# Side-chain swaps in a minibinder for an Hpt domain

The target is an Hpt domain-containing protein from Opitutaceae.

Target sequence: MPDSIPIIDSSAVENLRALGDNDGGAFLREILGIYFADMPARLRELRERLAEGDQSGFTRAAHTIKGSSANVGAARVRAMAEEIEVRSRTSPIKELAGEVERLADLFDEARRELSGEMGEGKS

Starting design: PSEEELKKLEVKKIISEMLKDLRALAASKKDNKSKKKYLDEVLKRYSSEDPKVKISKKLIEKLKNQEKVTFKKIKNVILFVQKVEREV

Computed backbone of the complex, before any changes:
């Protein structure tokens, strides 16, 4: 399902890269660094709300992950976070444990892809 | 209102004010040096530990440090910060 969505929204990344003005990706890495530094806490929060059965807190945590991921072009992470948010409004959140762990895996995938993009000046 | 909800309102307010500042700059007739001075003042105006404010400030800081602060570059930053605001 998220696999039909690109891992990275290329237009979002290129907009950030253009703002860097030939700095070798330094600005892009700085912005993504803020996102990568924040996301483990957001995922931990999501897992905690799940363990507590806190439906509204879980929905809010998923919304936050969706927004942060959209801002930096982590498109597959955004799409999974949106699915989690939407389903959390109509289904018991305990049914979403697998999706939460897949979200964490997708974040790791996005981090690897974005790191490769920043180092890809040779091709 | 929860502490978390109050923090989100504060963050959204900050980003909304940054957008107003950027739109005013885009509409202005300031020369390049004056545009950079204006952006420096915008950066001093807001402070927050929230990642969305930090990202927005980094965008503004990068804009200020360009050789030329063009309308196209200001518009691109506005578009990005608009997306940040909507996701708060």
């Amino acid at each position: 399902m998220p696999d039909s969505i690109p891992i990275i929204d290329s237009s979002a990344v290129e907009n950030l890269r253009a703002l860097g003005d030939n700095d070798g990706g330094a600005f892009l890495r700085e912005i993504l660094g803020i996102y990568f530094a924040d996301m483990p806490a957001r995922l931990r929060e999501l897992r905690e709300r799940l363990a507590e059965g806190d439906q509204s807190g879980f929905t809010r945590a998923a919304h936050t992950i969706k927004g942060s991921s959209a801002n930096v072009g982590a498109a597959r992470v955004r799409a999974m976070a949106e699915e989690i948010e939407v389903r959390s409004r109509t289904s018991p959140i305990k049914e979403l444990a697998g999706e939460v762990e897949r979200l964490a895996d997708l974040f790791d995938e996005a981090r690897r892809e974005l790191s490769g993009e920043m180092g890809e000046g040779k091709s | 209102p929860s502490e978390e909800e109050l923090k989100k309102l504060e963050v959204k307010k900050i980003i909304s004010e940054m957008l107003k500042d950027l739109r005013a700059l885009a509409a202005s007739k300031k020369d390049n040096k004056s545009k950079k001075k204006y952006l420096d003042e915008v950066l001093k105006r807001y402070s927050s530990e929230d990642p969305k404010v930090k990202i927005s400030k980094k965008l503004i800081e990068k804009l200020k440090n360009q050789e030329k602060v063009t309308f196209k570059k200001i518009k691109n930053v506005i578009l990005f910060v608009q997306k940040v605001e909507r996701e708060v």

The 88-residue binder meets the target mainly through helices 3 and 4. On helix 3, P51 rests against target D38, I55 against target I31 and I34, and L59 against target F27, while K58 and K62 form salt bridges with target E30 and D23. On helix 4, V77, F80 and E87 touch target L19, L16 and G67, respectively.

All structures and effects on binding here are computed rather than measured. Each design is built from, and compared with, the best design so far.

## Design 1

How does P51H change affinity for the target?

Prediction: Probably lowers it. P51, on helix 3, lies against target D38. With histidine, no reliable binding pose emerges, so the bulky polar ring may fit poorly here.

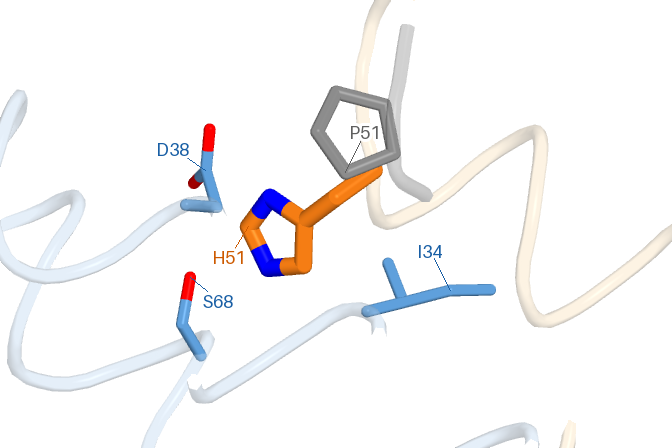
P51H near target I34, D38 and S68, with the old side chain gray, the new one orange and target residues blue. Each close-up shows one of several predicted models, with close polar atoms joined by dashes; the text follows the consensus of the predictions, so the two can differ.

## Design 2

Say we engineer K62H/V77T into the binder. Gain, loss, or no real change in binding?

Prediction: Loss. K62 bridges to target D23, hydrogen-bonds to the target G20 backbone and touches target F27; V77 covers target L19. The new pose is uncertain. Histidine's weaker charge or threonine's polarity could be responsible.

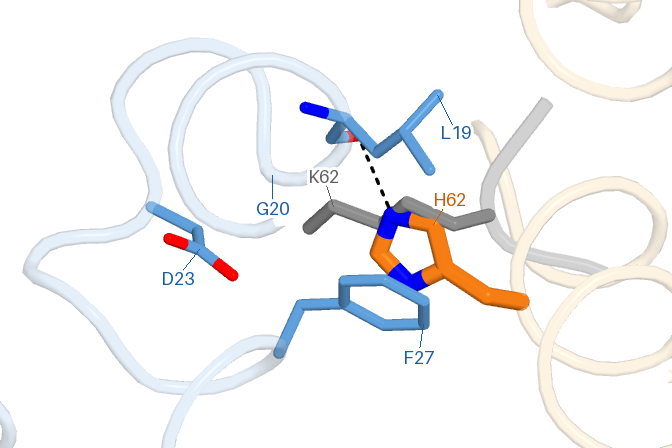
K62H near target L19, G20, D23 and F27.

## Design 3

Categorise K62E/Q66S: affinity-enhancing, affinity-reducing, or affinity-neutral.

Prediction: Affinity-reducing. The complex cannot be modelled reliably. Glutamate may repel target D23, and serine may be too short for loop residue Q66's hydrogen bond to the target L19 backbone.

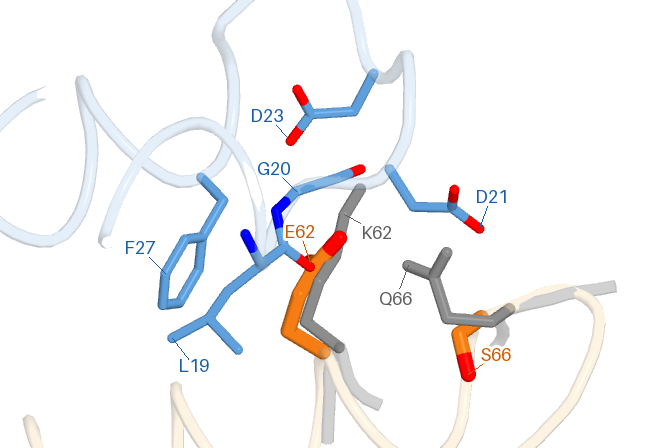
K62E/Q66S near target L19, G20, D21 and D23.

## Design 4

Evaluate K58R: better binder, worse binder, or equivalent?

Prediction: Worse binder. K58 lies along target I31 and pairs with target E30. Arginine keeps the charge yet yields no dependable pose, suggesting that shape matters too.

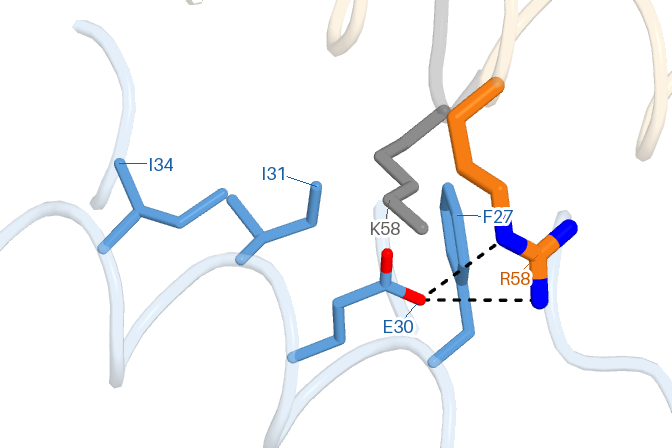
K58R near target F27, E30, I31 and I34.

## Design 5

If you try D40E/V84I, what outcome for binding would you anticipate?

Prediction: An improvement. Position 40, on helix 2, has no lasting target contact either way, and position 84, on helix 4, only grazes target N71 before and after. The contacts leave the gain unexplained. Both swaps carry forward.

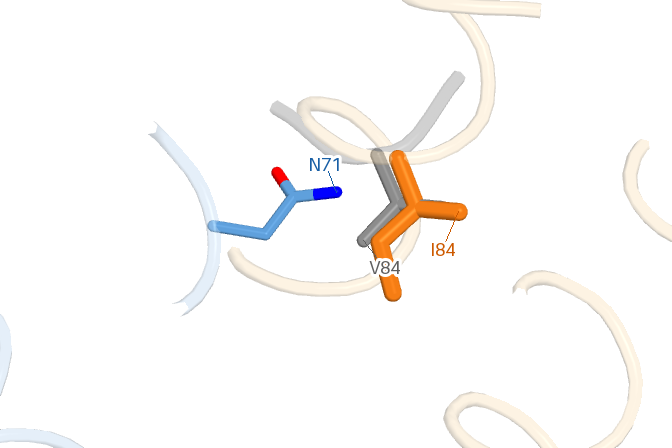
V84I near target N71.

## Design 6

How does P51I change affinity?

Prediction: Probably raises it. Isoleucine keeps the contact with target D38 and adds target I34, a plausible partner for a branched nonpolar side chain. Binder K58 also reaches target I34, while binder I55 leaves it. P51I is kept.

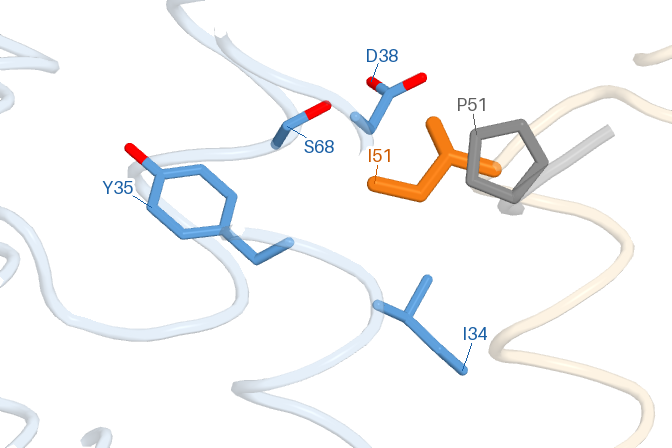
P51I near target I34, Y35, D38 and S68.

## Design 7

Say we introduce K73R/E87D. Gain, loss, or no real change?

Prediction: No real change. Both helix 4 swaps preserve charge. R73 retains lysine's salt bridge to target D21. The shorter D87 loses a hydrogen bond to target N71 but still contacts target H63 and G67. Neither is adopted.

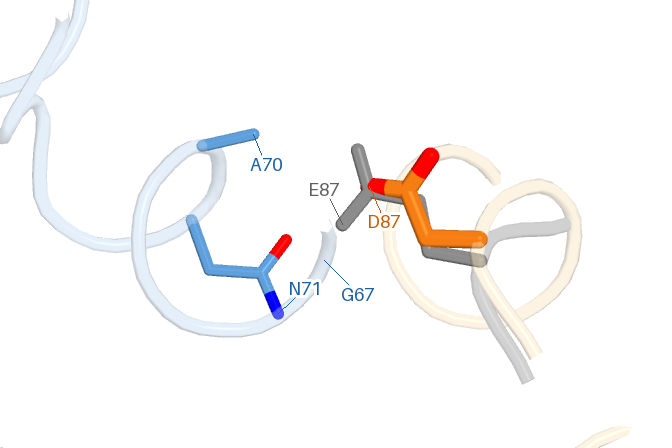
E87D near target G67, A70 and N71.

## Design 8

Does I55Q/K62E enhance affinity, reduce it, or leave it alone?

Prediction: Strongly affinity-reducing. No trustworthy pose is found. Glutamine replaces a nonpolar partner for target I31, and glutamate reverses the charge facing target D23. Either could be costly.

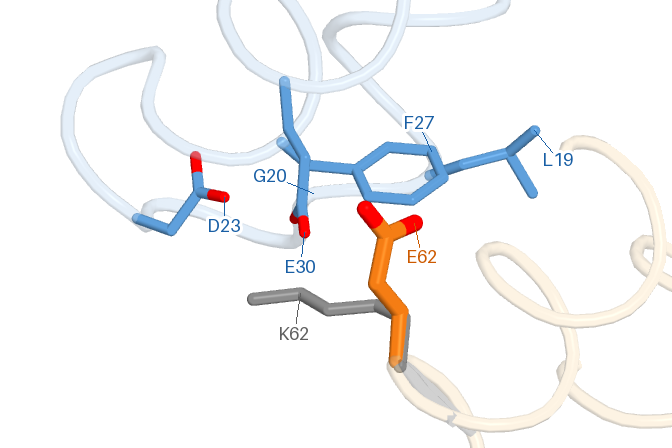
K62E, laid onto the earlier design's pose, near target G20, D23 and F27.

## Design 9

Evaluate Q66R: better, worse, or equivalent?

Prediction: Much worse binder. By now, loop residue Q66 only brushes target D21. Arginine lies against that aspartate and forms a salt bridge, so the contacts do not account for the decline.

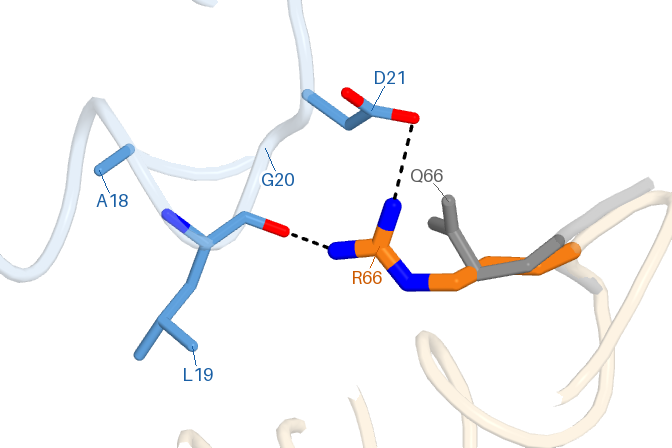
Q66R near target L19, G20 and D21.

## Design 10

What would you anticipate from S2L?

Prediction: A decline. S2, in the N-terminal loop, skims target R60, whereas leucine finds no stable partner. Binder I55 also loses contact with target I31, which may matter more, though the link is unclear.

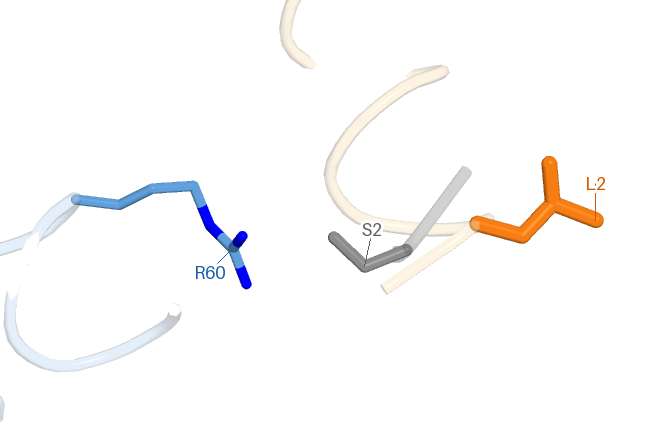
S2L near target R60.

## Design 11

How does K52Q/I55F change affinity?

Prediction: Probably raises it greatly. On helix 3, K52 hardly reaches target T64, but Q52 hydrogen-bonds to target N71. Where I55 touches only target I31, F55 spreads across target I31, I34, S68, N71 and V72, apparently filling a partly nonpolar patch. Binder E4 also settles against target S56 and G57. The swaps cannot be credited separately, and both carry forward.

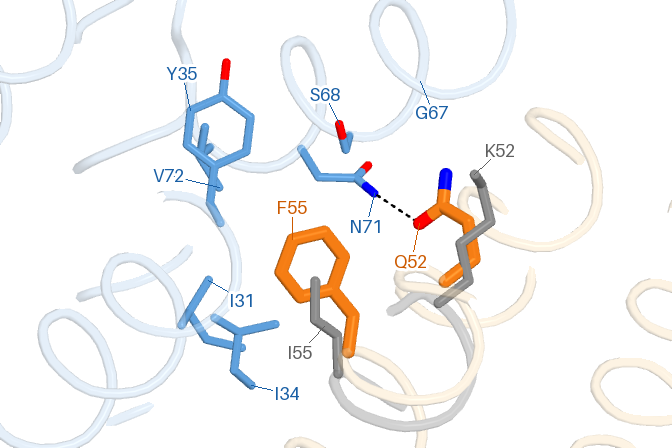
K52Q/I55F near target I31, I34, S68, N71 and V72.

## Design 12

Say we make E4D. Gain, loss, or no real change?

Prediction: No real change. On helix 1, aspartate keeps glutamate's salt bridge to target R49 and contact with target R60. It leaves target S56 and G57, suggesting that those contacts count for little. E4 stays.

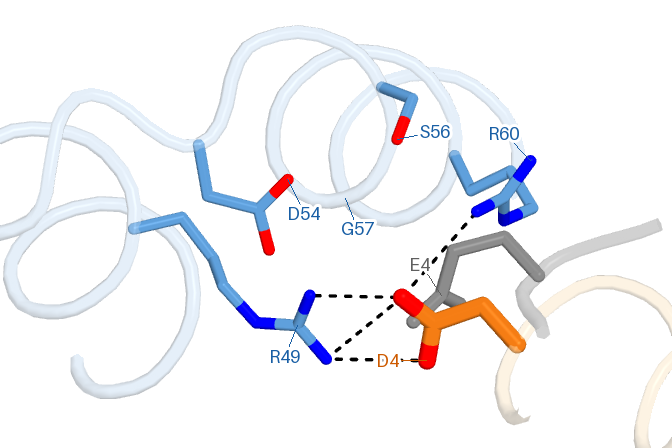
E4D near target R49, S56, G57 and R60.

## Design 13

Categorise F55Y/K58Q: enhancing, reducing, or neutral.

Prediction: Strongly affinity-reducing. Tyrosine loses target V72, perhaps because its hydroxyl suits that nonpolar spot poorly. Glutamine trades the salt bridge with target E30 for a hydrogen bond and leaves target F27. Either swap could explain the drop.

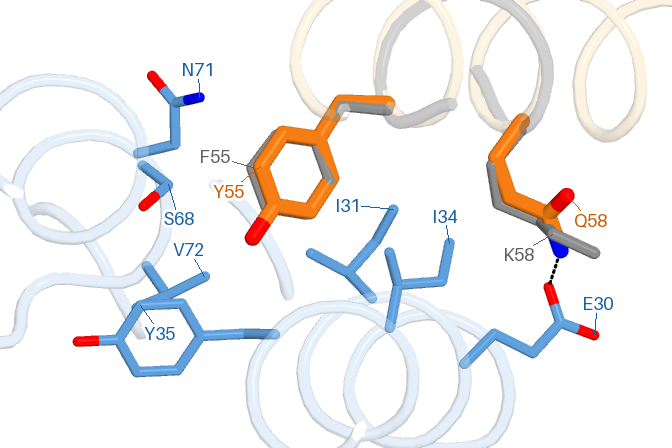
F55Y/K58Q near target E30, I31, I34 and V72.

## Design 14

Evaluate Q52H/K58F: better, worse, or equivalent?

Prediction: Much worse binder. H52 touches target T64 instead of bonding to target N71. F58 keeps lysine's neighbours but cannot pair with target E30, and binder K62 loses target G20. Nonpolar contact alone seems not to replace these polar links.

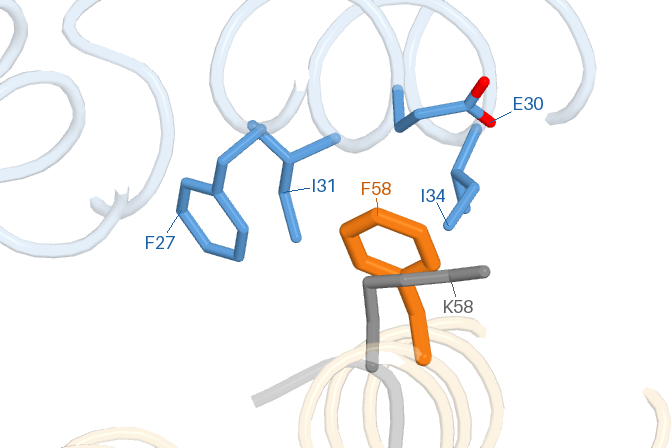
K58F near target F27, E30, I31 and I34.

## Design 15

What would you anticipate from E87D/V88N?

Prediction: A steep decline. At the C-terminus, D87 loses target G67 and N71, and N88 loses valine's backbone hydrogen bond to target R60. Both still bond to target H63. E87D is tolerated in design 7, so suspicion falls on V88N or the combination.

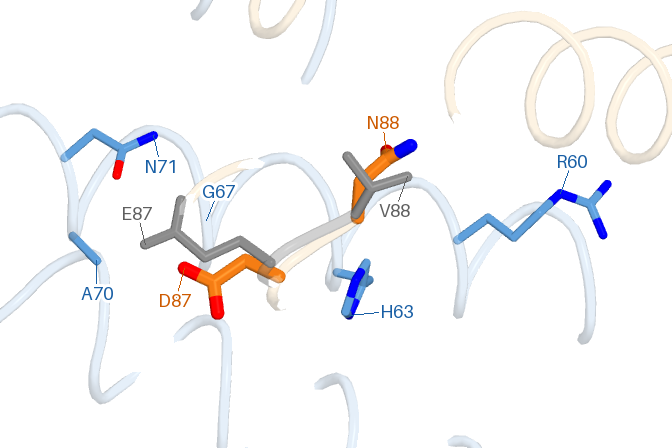
E87D/V88N near target R60, H63, G67 and N71.

## Design 16

How does I51E change affinity?

Prediction: Probably lowers it sharply. I51 now nestles among target I34, Y35, D38 and S68. Glutamate abandons them for a salt bridge with target R42, and the binder shifts. A negative charge likely suits neither the nonpolar surface nor target D38.

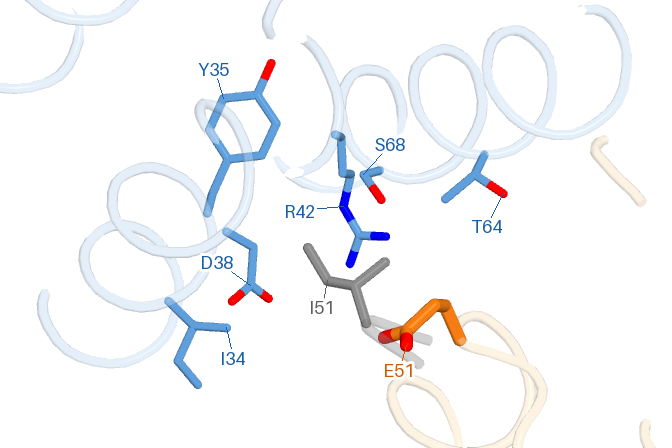
I51E near target I34, Y35, D38 and R42.

## Design 17

Say we introduce I51V/K62R. Gain, loss, or no real change?

Prediction: No real change. Valine gives up target I34 and Y35 but stays nonpolar and keeps target D38 and S68. Arginine preserves lysine's links to target G20, D23 and F27. Neither swap is kept.

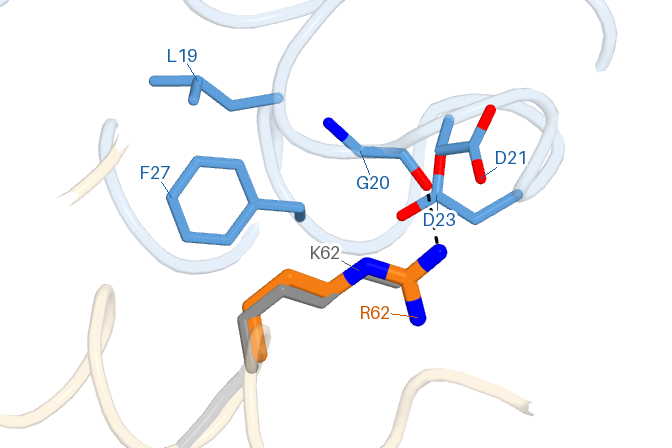
K62R near target G20, D23 and F27.

## Design 18

Categorise K62R/F80H: enhancing, reducing, or neutral.

Prediction: Strongly affinity-reducing. R62 holds the same contacts as in design 17, making F80H the likelier cause. Phenylalanine covers target L16, L19 and N71, while the smaller, more polar histidine reaches only target L19.

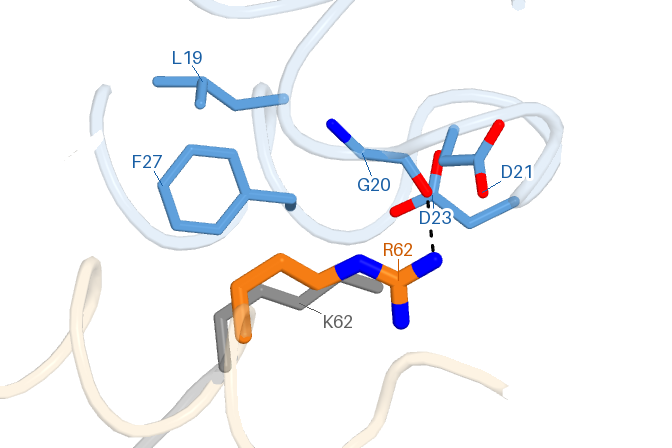
K62R near target G20, D23 and F27.

## Design 19

Evaluate E87H: better, worse, or equivalent?

Prediction: Equivalent. Histidine keeps the backbone hydrogen bond to target H63 and the contact with target G67. The bond to target N71 disappears, as in design 7, and seems dispensable. E87 stays.

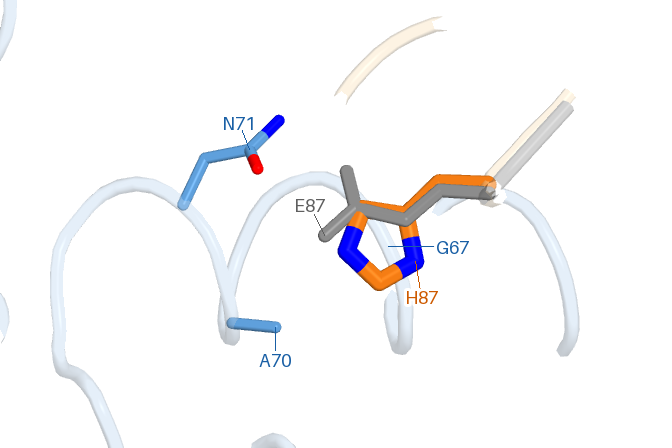
E87H near target G67, A70 and N71.

## The best design and what the target favors

Design 11 is the best overall, carrying D40E/P51I/K52Q/I55F/V84I. It has a confidently modelled interface and is predicted to bind far better than the starting design.

Final sequence: PSEEELKKLEVKKIISEMLKDLRALAASKKDNKSKKKYLEEVLKRYSSEDIQVKFSKKLIEKLKNQEKVTFKKIKNVILFVQKIEREV

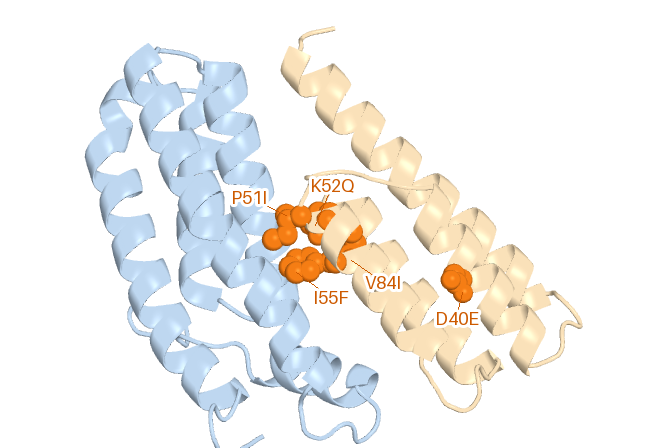
The final complex, target pale blue and binder pale orange, with side chains that differ from the start as orange spheres.

The predictions favor nonpolar side chains at the centre of the interface: isoleucine, or perhaps valine, at binder position 51, phenylalanine at 55 over target I31, I34 and V72, and phenylalanine at 80 over target L16 and L19. Binder L59 covers target F27, and Q52 supplies a hydrogen bond to target N71.

Along the target's acidic edge, they favor lysine at binder position 58 for target E30, and lysine or arginine at 62 and 73 for target D23 and D21. Position 4 accepts either acidic residue opposite target R49, and position 87 tolerates several side chains.

They disfavor histidine or glutamate at 51, arginine at 58 or 66, and leucine at 2. Designs that add polarity at 55 or 80, remove the positive charge at 58 or 62, or replace V88 also fare poorly, though those swaps appear only in pairs. A new salt bridge is no guarantee of better predicted binding.